# A nanobody against an acyl carrier protein from Paludisphaera

## The starting interface

The target is an acyl carrier protein from Paludisphaera, possibly one domain of it, and the binder is a nanobody. All structures and binding effects are computed, and none has been measured. Numbering runs sequentially along each chain, without an antibody scheme.

Target: MIQSKTAANDFDGAMSAVSELIRTVSEKARTKVITPGTLLLEDLALDSLDMVRVVMLIEDRYGVSLDLDVVAEMKSVDDVARSLVQQSRSAA

Starting design: QVQLQESGGGLVQPGGSLRLSCAASGSLSGVLFVGWYRQAPGKQRELVAAIIGERVELYADSVKGRFTISRDNAKNTVYLQMNSLKPEDTAVYYCTALYRGSLYAYWGQGTQVTVSS

The predicted pose of the binder on its target:
């Protein structure tokens, strides 16, 4: 069974999941403290290509479908985590 | 395996225009991200313009209103129309594409754009 889906149903679980996947995509992010207010581009040097990779990993791991249209609007880690929570609850 | 080939670069005077093309050896159907990066001497490579999914276009602030990304899926080609060129736009321009199911993007070899009097 897929235990990862239930871990992403609340904000704290989603923050942990997103942070792990960001560190998978970006070596620069591996040593950084990631909080909800951490900025994707300014603090982590993640551009839109990197964020599409993060979204793809989220979709694979949690079996959700995230709207790629919102990637261009994402500024903070919080934005990514909220999107994951919303889609995890909708997939139920 | 997909190969990307850029063309259309060259020398142009400030205020001029160029149209870059990026021909893909395979279908652009299924791409999650297609776009253009540029790298000037001594600087880090930066995103210039991209299409995310099917329709979301984004642009670096420095090129908004001057550059337009587009694609022609029948020709498997992505374009960058560059108008009102400035010396600051001088760089090697790279095309990239990321397909669903792969974490690794394909990159072209680059085409030089030089904007000089």
């Amino acid at each position: 069974m897929i235990q990862s889906k239930t871990a992403a149903n609340d904000f704290d679980g989603a923050m942990s999941a997103v942070s792990e996947l960001i560190r998978t995509v970006s070596e620069k992010a591996r040593t950084k403290v990631i909080t909800p207010g951490t900025l994707l581009l300014e603090d982590l040097a993640l551009d839109s290509l990197d964020m599409v990779r993060v979204v793809m990993l989220i979709e694979d791991r949690y079996g959700v479908s995230l709207d790629l249209d919102v990637v261009a609007e994402m500024k903070s880690v919080d934005d990514v985590a909220r999107s994951l929570v919303q889609q995890s609850r909708s997939a139920a | 395996q997909v190969q990307l080939q850029e063309s259309g670069g060259g020398l142009v005077q400030p205020g001029g225009s160029l149209r870059l093309s990026c021909a893909a050896s395979g279908s652009l159907s299924g791409v999650l991200f297609v776009g253009w990066y540029r790298q000037a001497p001594g600087k880090q490579r930066e995103l210039v313009a991209a299409i995310i999914g099917e329709r979301v276009e984004l642009y670096a602030d420095s090129v908004k209103g001057r550059f337009t990304i587009s694609r022609d899926n029948a020709k498997n080609t992505v374009y960058l129309q560059m108008n009102s060129l400035k010396p600051e736009d001088t760089a090697v321009y790279y095309c990239t594409a990321l397909y669903r199911g792969s974490l690794y993007a394909y990159w072209g070899q680059g085409t030089q754009v030089t904007v000089s009097s």

The binder's Leu32 and Phe33 (CDR1) and Leu98 and Leu103 (CDR3) cover a largely nonpolar helical patch around target Leu49, Val52 and Met56. Framework Tyr37 hydrogen-bonds to target Asp47. CDR2 lies against target Leu68, Asp69, Val71 and Ala72, while CDR3's Arg100 pairs with target Glu59.

Substitutions are always in the binder. Each variant is built on and compared with the parent sequence, the best design up to that point.

## CDR1 and CDR3 on the helical patch

F33I+L98M changes two residues that rest on target Leu49 and Val52, with Phe33 also meeting target Ser48. By the model, this variant is far less likely to bind. Ile33 keeps the same partners and Met98 adds target Arg53 and Met56, so the contacts offer little explanation.

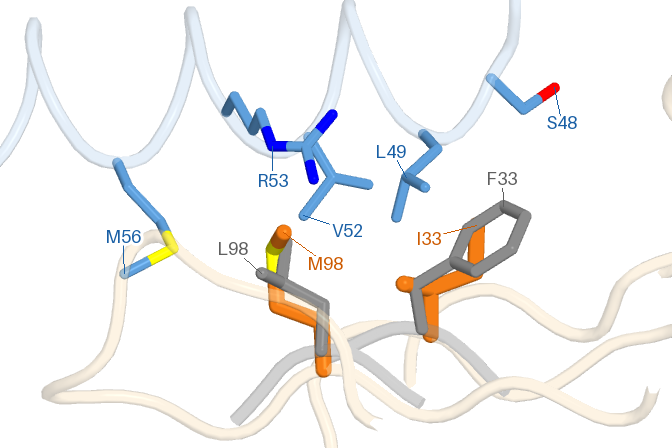
F33I+L98M near target Leu49, Val52 and Met56, with old side chains in gray, new ones in orange and target residues in blue. Only one of the repeated predictions is pictured each time, with dashes for its possible hydrogen bonds; some don't hold up in repeat predictions, and the text doesn't count them.

L98F+R100I replaces the same leucine and the arginine paired with target Glu59. Binding becomes far less likely in the model, which cannot place the binder confidently. Crowding by the ring or loss of the salt bridge could be responsible.

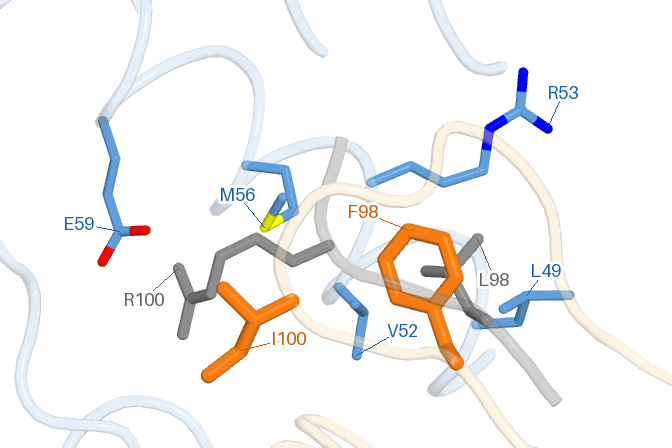
L98F+R100I beside target Leu49, Val52 and Glu59.

## CDR2 beside target Asp69 and Ala72

R55N removes an arginine that forms a salt bridge with target Asp69. The predicted likelihood of binding hardly changes, and the parent stays. Asn55 makes no lasting contact, which suggests that this bridge is dispensable.

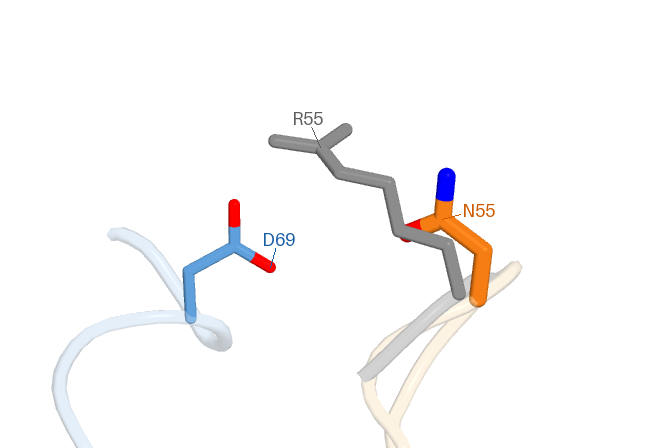
R55N beside target Asp69.

V31A+L58K+Y104S alters Leu58, which lies against target Ala72, and two residues without stable contacts. The model finds this variant more likely to bind, and it becomes the parent. Lys58 hydrogen-bonds to the backbone of target Ala72, and binder Leu98 now reaches target Met56. A polar tip may suit this edge, although no substitution is tested alone.

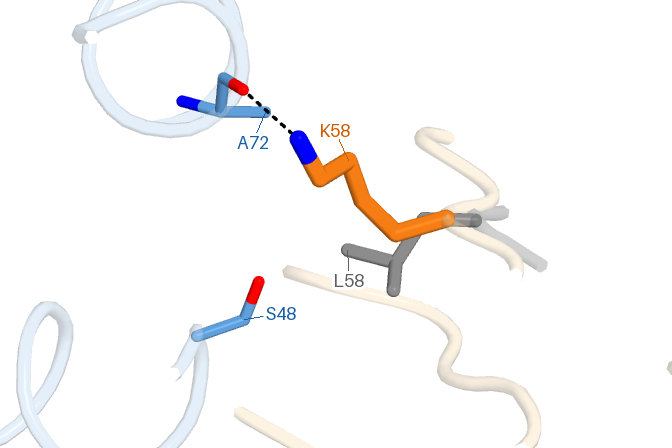
L58K near target Ser48 and Ala72.

V56W enlarges a CDR2 valine that touches target Asp69. The result is less likely to bind, by the model. Trp56 keeps that contact and adds a hydrogen bond to it, so the cost may lie in accommodating the bulky ring.

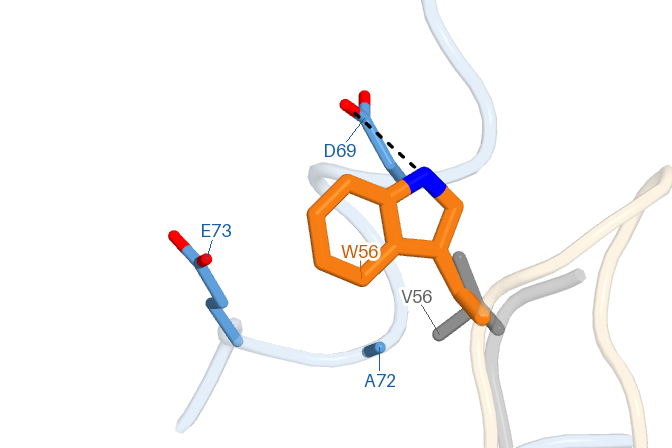
V56W near target Asp69, Ala72 and Glu73.

V56T gives the same valine, next to target Asp69, a hydroxyl in place of a methyl. This variant is predicted to be more likely to bind and is carried forward. Thr56 forms side-chain and backbone hydrogen bonds with target Asp69 and also touches target Ala72. It probably satisfies the carboxylate without needing extra room.

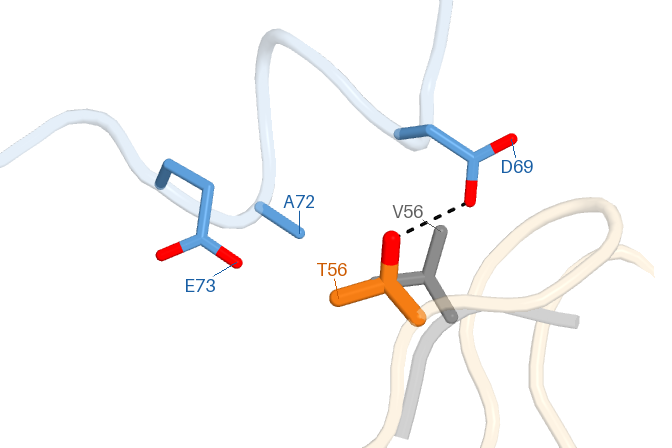
V56T near target Asp69, Ala72 and Glu73.

E54R+S102N changes Glu54, which has a backbone hydrogen bond with target Asp69, and CDR3's Ser102, which grazes target Met56. The model rates binding about equally likely, so neither is kept. Both positions retain their contacts, and Arg54 forms no salt bridge here despite the nearby acids.

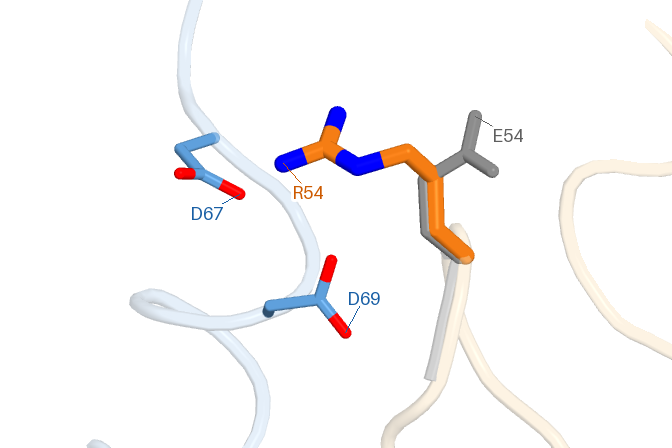
E54R beside target Asp67 and Asp69.

## Across the three loops

K58R+S102A+L103I spans two loops. In the parent, Lys58 bonds to target Ala72 and now also pairs with target Glu73, while Ser102 skims target Met56. Leu103 lies against target Arg53, Met56 and Leu57, with a backbone hydrogen bond to that arginine. The variant is far less likely to bind, by the model. Arg58 lacks the salt bridge and Ile103 only brushes target Arg53, and either loss could matter.

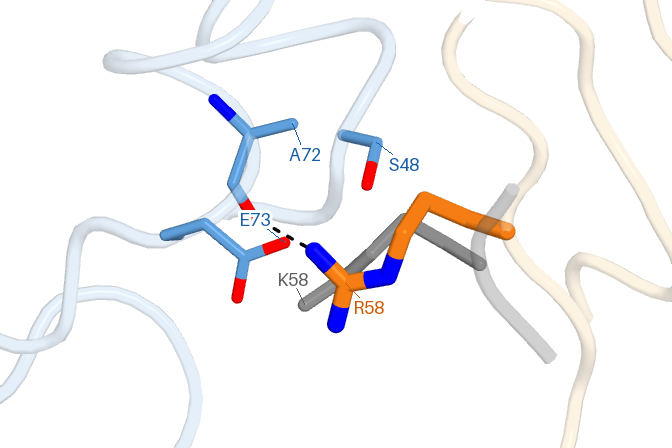
K58R near target Ser48, Ala72 and Glu73.

F33L removes the ring that covers target Ser48, Leu49 and Val52. Binding is about as likely as before in the model, and the parent is retained. Leu33 meets the same residues, while binder Ala105 and Trp107 gain contact with target Leu49. Aromaticity appears unnecessary here.

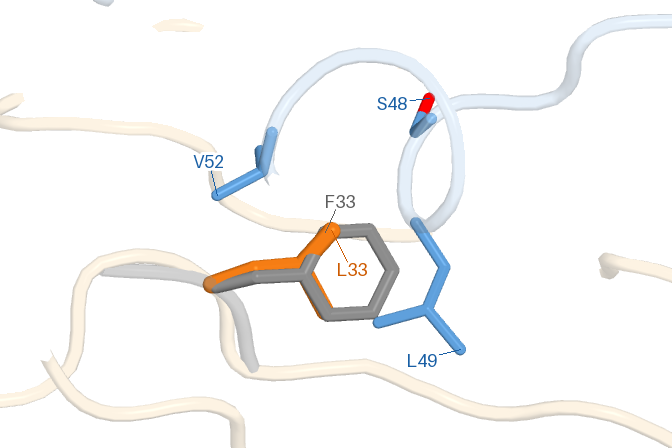
F33L against target Ser48, Leu49 and Val52.

I52V+E54R shortens Ile52, now touching target Ser48 and Ala72, and again replaces the glutamate bonded to target Asp69. By the model, the pair is more likely to bind, and it becomes the parent. Binder Val52 keeps the Ala72 contact. Arg54 forms salt bridges with target Asp67 and Asp69, while binder Arg55 loses its own. Since E54R brought no gain alongside S102N, its value seems to depend on context, perhaps on room left by the smaller valine.

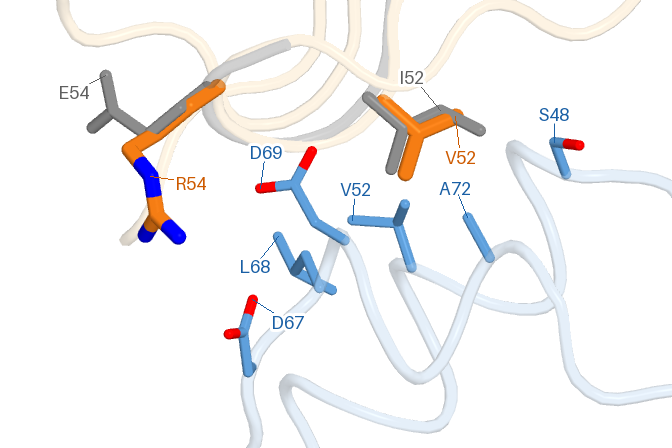
I52V+E54R near target Asp67, Asp69 and Ala72.

Y99D replaces a CDR3 tyrosine with only glancing contact to target Met56. The computed chance of binding falls. Asp99 touches just as lightly, so contacts do not explain this; added negative charge near an acidic target is one possibility.

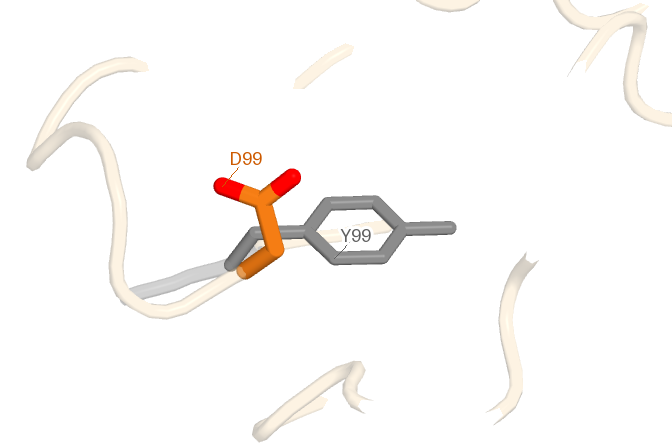
Y99D, with no target residue close enough to be drawn.

R54Y+T56Y replaces the arginine paired with target Asp67 and Asp69 and the threonine bonded to Asp69. The model makes this variant far less likely to bind. Tyr54 has no stable partner, and Tyr56 hydrogen-bonds to target Glu73 instead, while binder Lys58 loses its bridge to that glutamate. Disruption of the polar network is the likely cause.

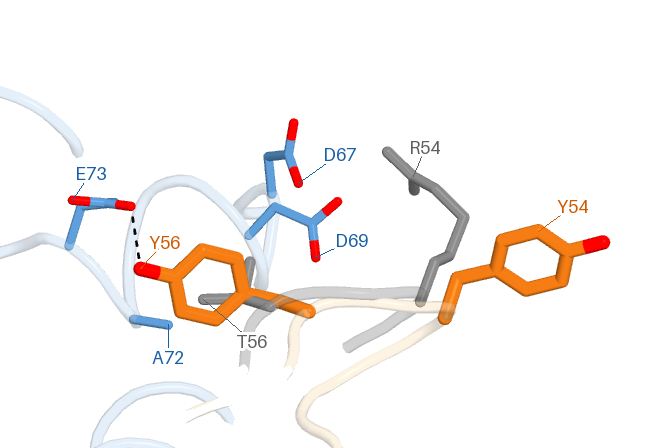
R54Y+T56Y near target Asp67, Asp69 and Glu73.

## The nonpolar center and its rim

L98T puts a small polar residue where leucine spans target Leu49, Val52 and Met56. This substitution alone leaves the design far less likely to bind, by the model. Thr98 reaches only Leu49, probably leaving the nonpolar center underfilled.

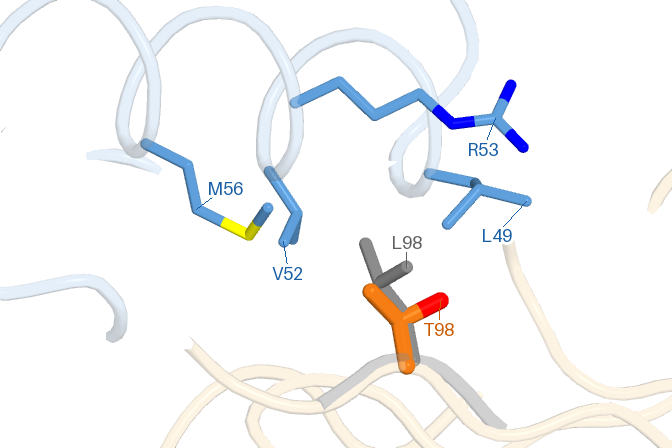
L98T near target Leu49, Val52 and Met56.

F33S+L103Q changes the phenylalanine over target Ser48, Leu49 and Val52 and the leucine against target Arg53, Met56 and Leu57. Predicted binding is far less likely. Ser33 hardly reaches the patch, and Gln103 keeps the backbone bond but packs only against target Leu57. Reduced nonpolar burial plausibly explains the drop.

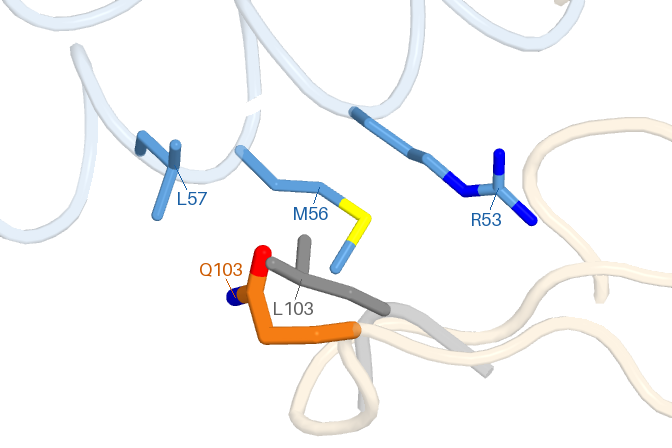
L103Q near target Arg53, Met56 and Leu57.

G53A+T96V+L103W enlarges that same leucine, along with changes to Gly53, which skims target Leu68 and Asp69, and Thr96, which skims target Leu49. The combination is far less likely to bind in the model. Ala53 settles against target Leu68 and Val96 remains peripheral. Trp103 gains target Val25 but leaves Met56, and binder Arg54 loses its backbone bond to target Asp69. Added bulk may disturb either loop.

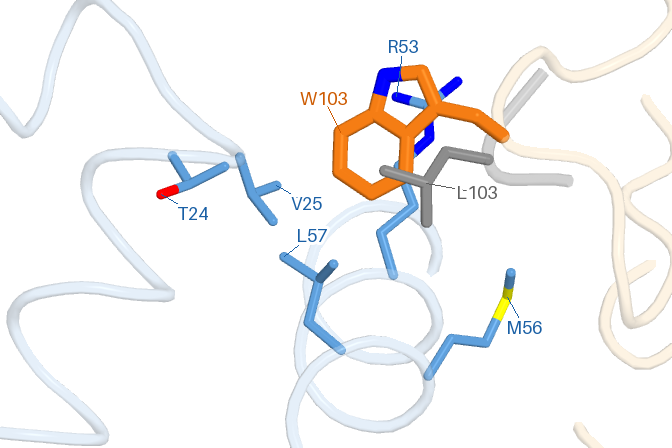
L103W near target Val25, Arg53, Met56 and Leu57.

R54K+L98R alters the arginine bridging target Asp67 and Asp69 and the leucine over target Leu49, Val52 and Met56. By the model, binding is far less likely. Lys54 forms neither salt bridge, and binder Leu103 loses its hold on target Arg53. Arg98 keeps the leucine's partners but brings charge into a nonpolar patch, which is probably costly.

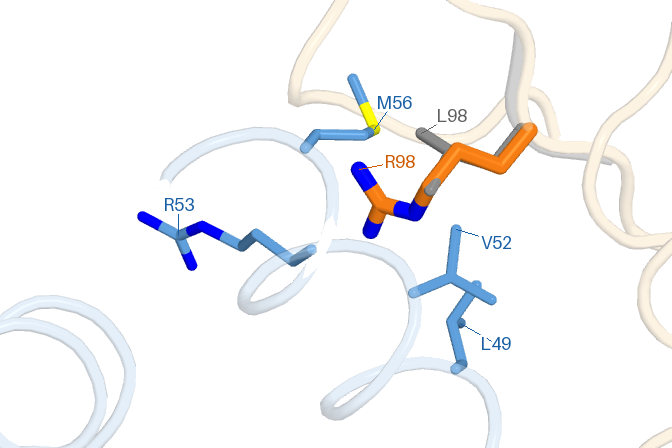
L98R near target Leu49, Val52, Arg53 and Met56.

L32N+R100G replaces a leucine touching target Val52, Met56 and Leu68 and the arginine paired with target Glu59. This variant is less likely to bind, according to the model. Asn32 retains only Leu68 and Gly100 cannot form the salt bridge, so both may contribute.

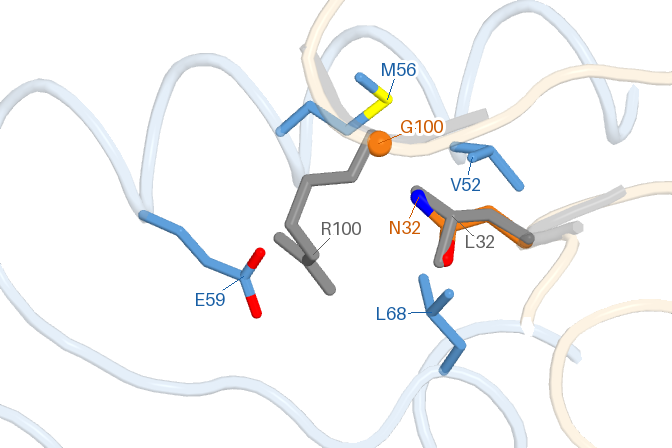
L32N+R100G near target Val52, Met56, Glu59 and Leu68.

R55S+K58N changes Arg55, which has a backbone hydrogen bond with target Asp69, and the lysine engaging target Ala72 and Glu73. The modelled likelihood of binding declines. Ser55 preserves its bond, whereas Asn58 trades both partners for a hydrogen bond to target Ser48. Given the earlier tolerance of R55N, the lost lysine is the likelier cause.

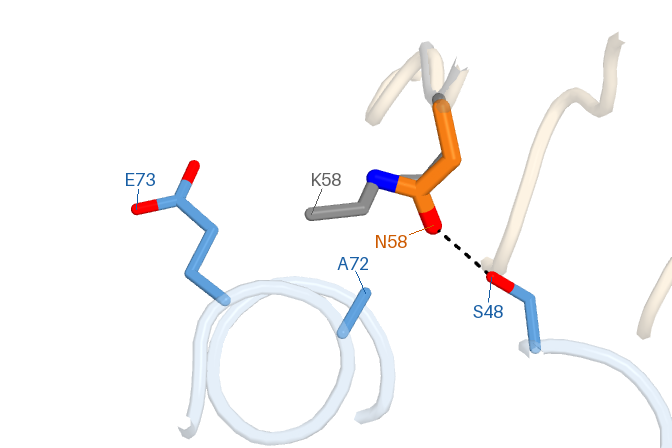
K58N near target Ser48, Ala72 and Glu73.

## The resulting design

The best design carries V31A+I52V+E54R+V56T+L58K+Y104S. By the model, it is far more likely to bind than the starting design, and its interface is confidently predicted.

Final design: QVQLQESGGGLVQPGGSLRLSCAASGSLSGALFVGWYRQAPGKQRELVAAIVGRRTEKYADSVKGRFTISRDNAKNTVYLQMNSLKPEDTAVYYCTALYRGSLSAYWGQGTQVTVSS

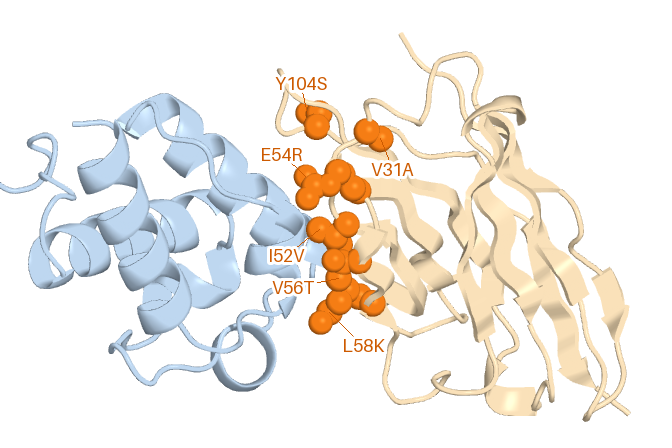
The whole final complex, with the target in pale blue, the binder in pale orange and side chains that differ from the start as orange spheres.

## What the predictions favor

Over target Leu49, Val52 and Met56, the predictions favor retaining nonpolar side chains: leucine at binder positions 32, 98 and 103, and phenylalanine or leucine at 33. Every variant altering Leu98 or Leu103 is far less likely to bind in the model, although only L98T isolates a position.

Along the acidic edge formed by target Asp67, Asp69 and Glu73, they favor a compact hydrogen-bonding threonine at binder position 56, arginine at 54 together with valine at 52, and lysine at 58. The side chain at 55 seems to matter little. The favored design also keeps binder Arg100 against target Glu59 and the untested Tyr37 against target Asp47.

The predictions argue against bulky rings at binder position 56, aspartate at 99, and small or polar replacements in the nonpolar center.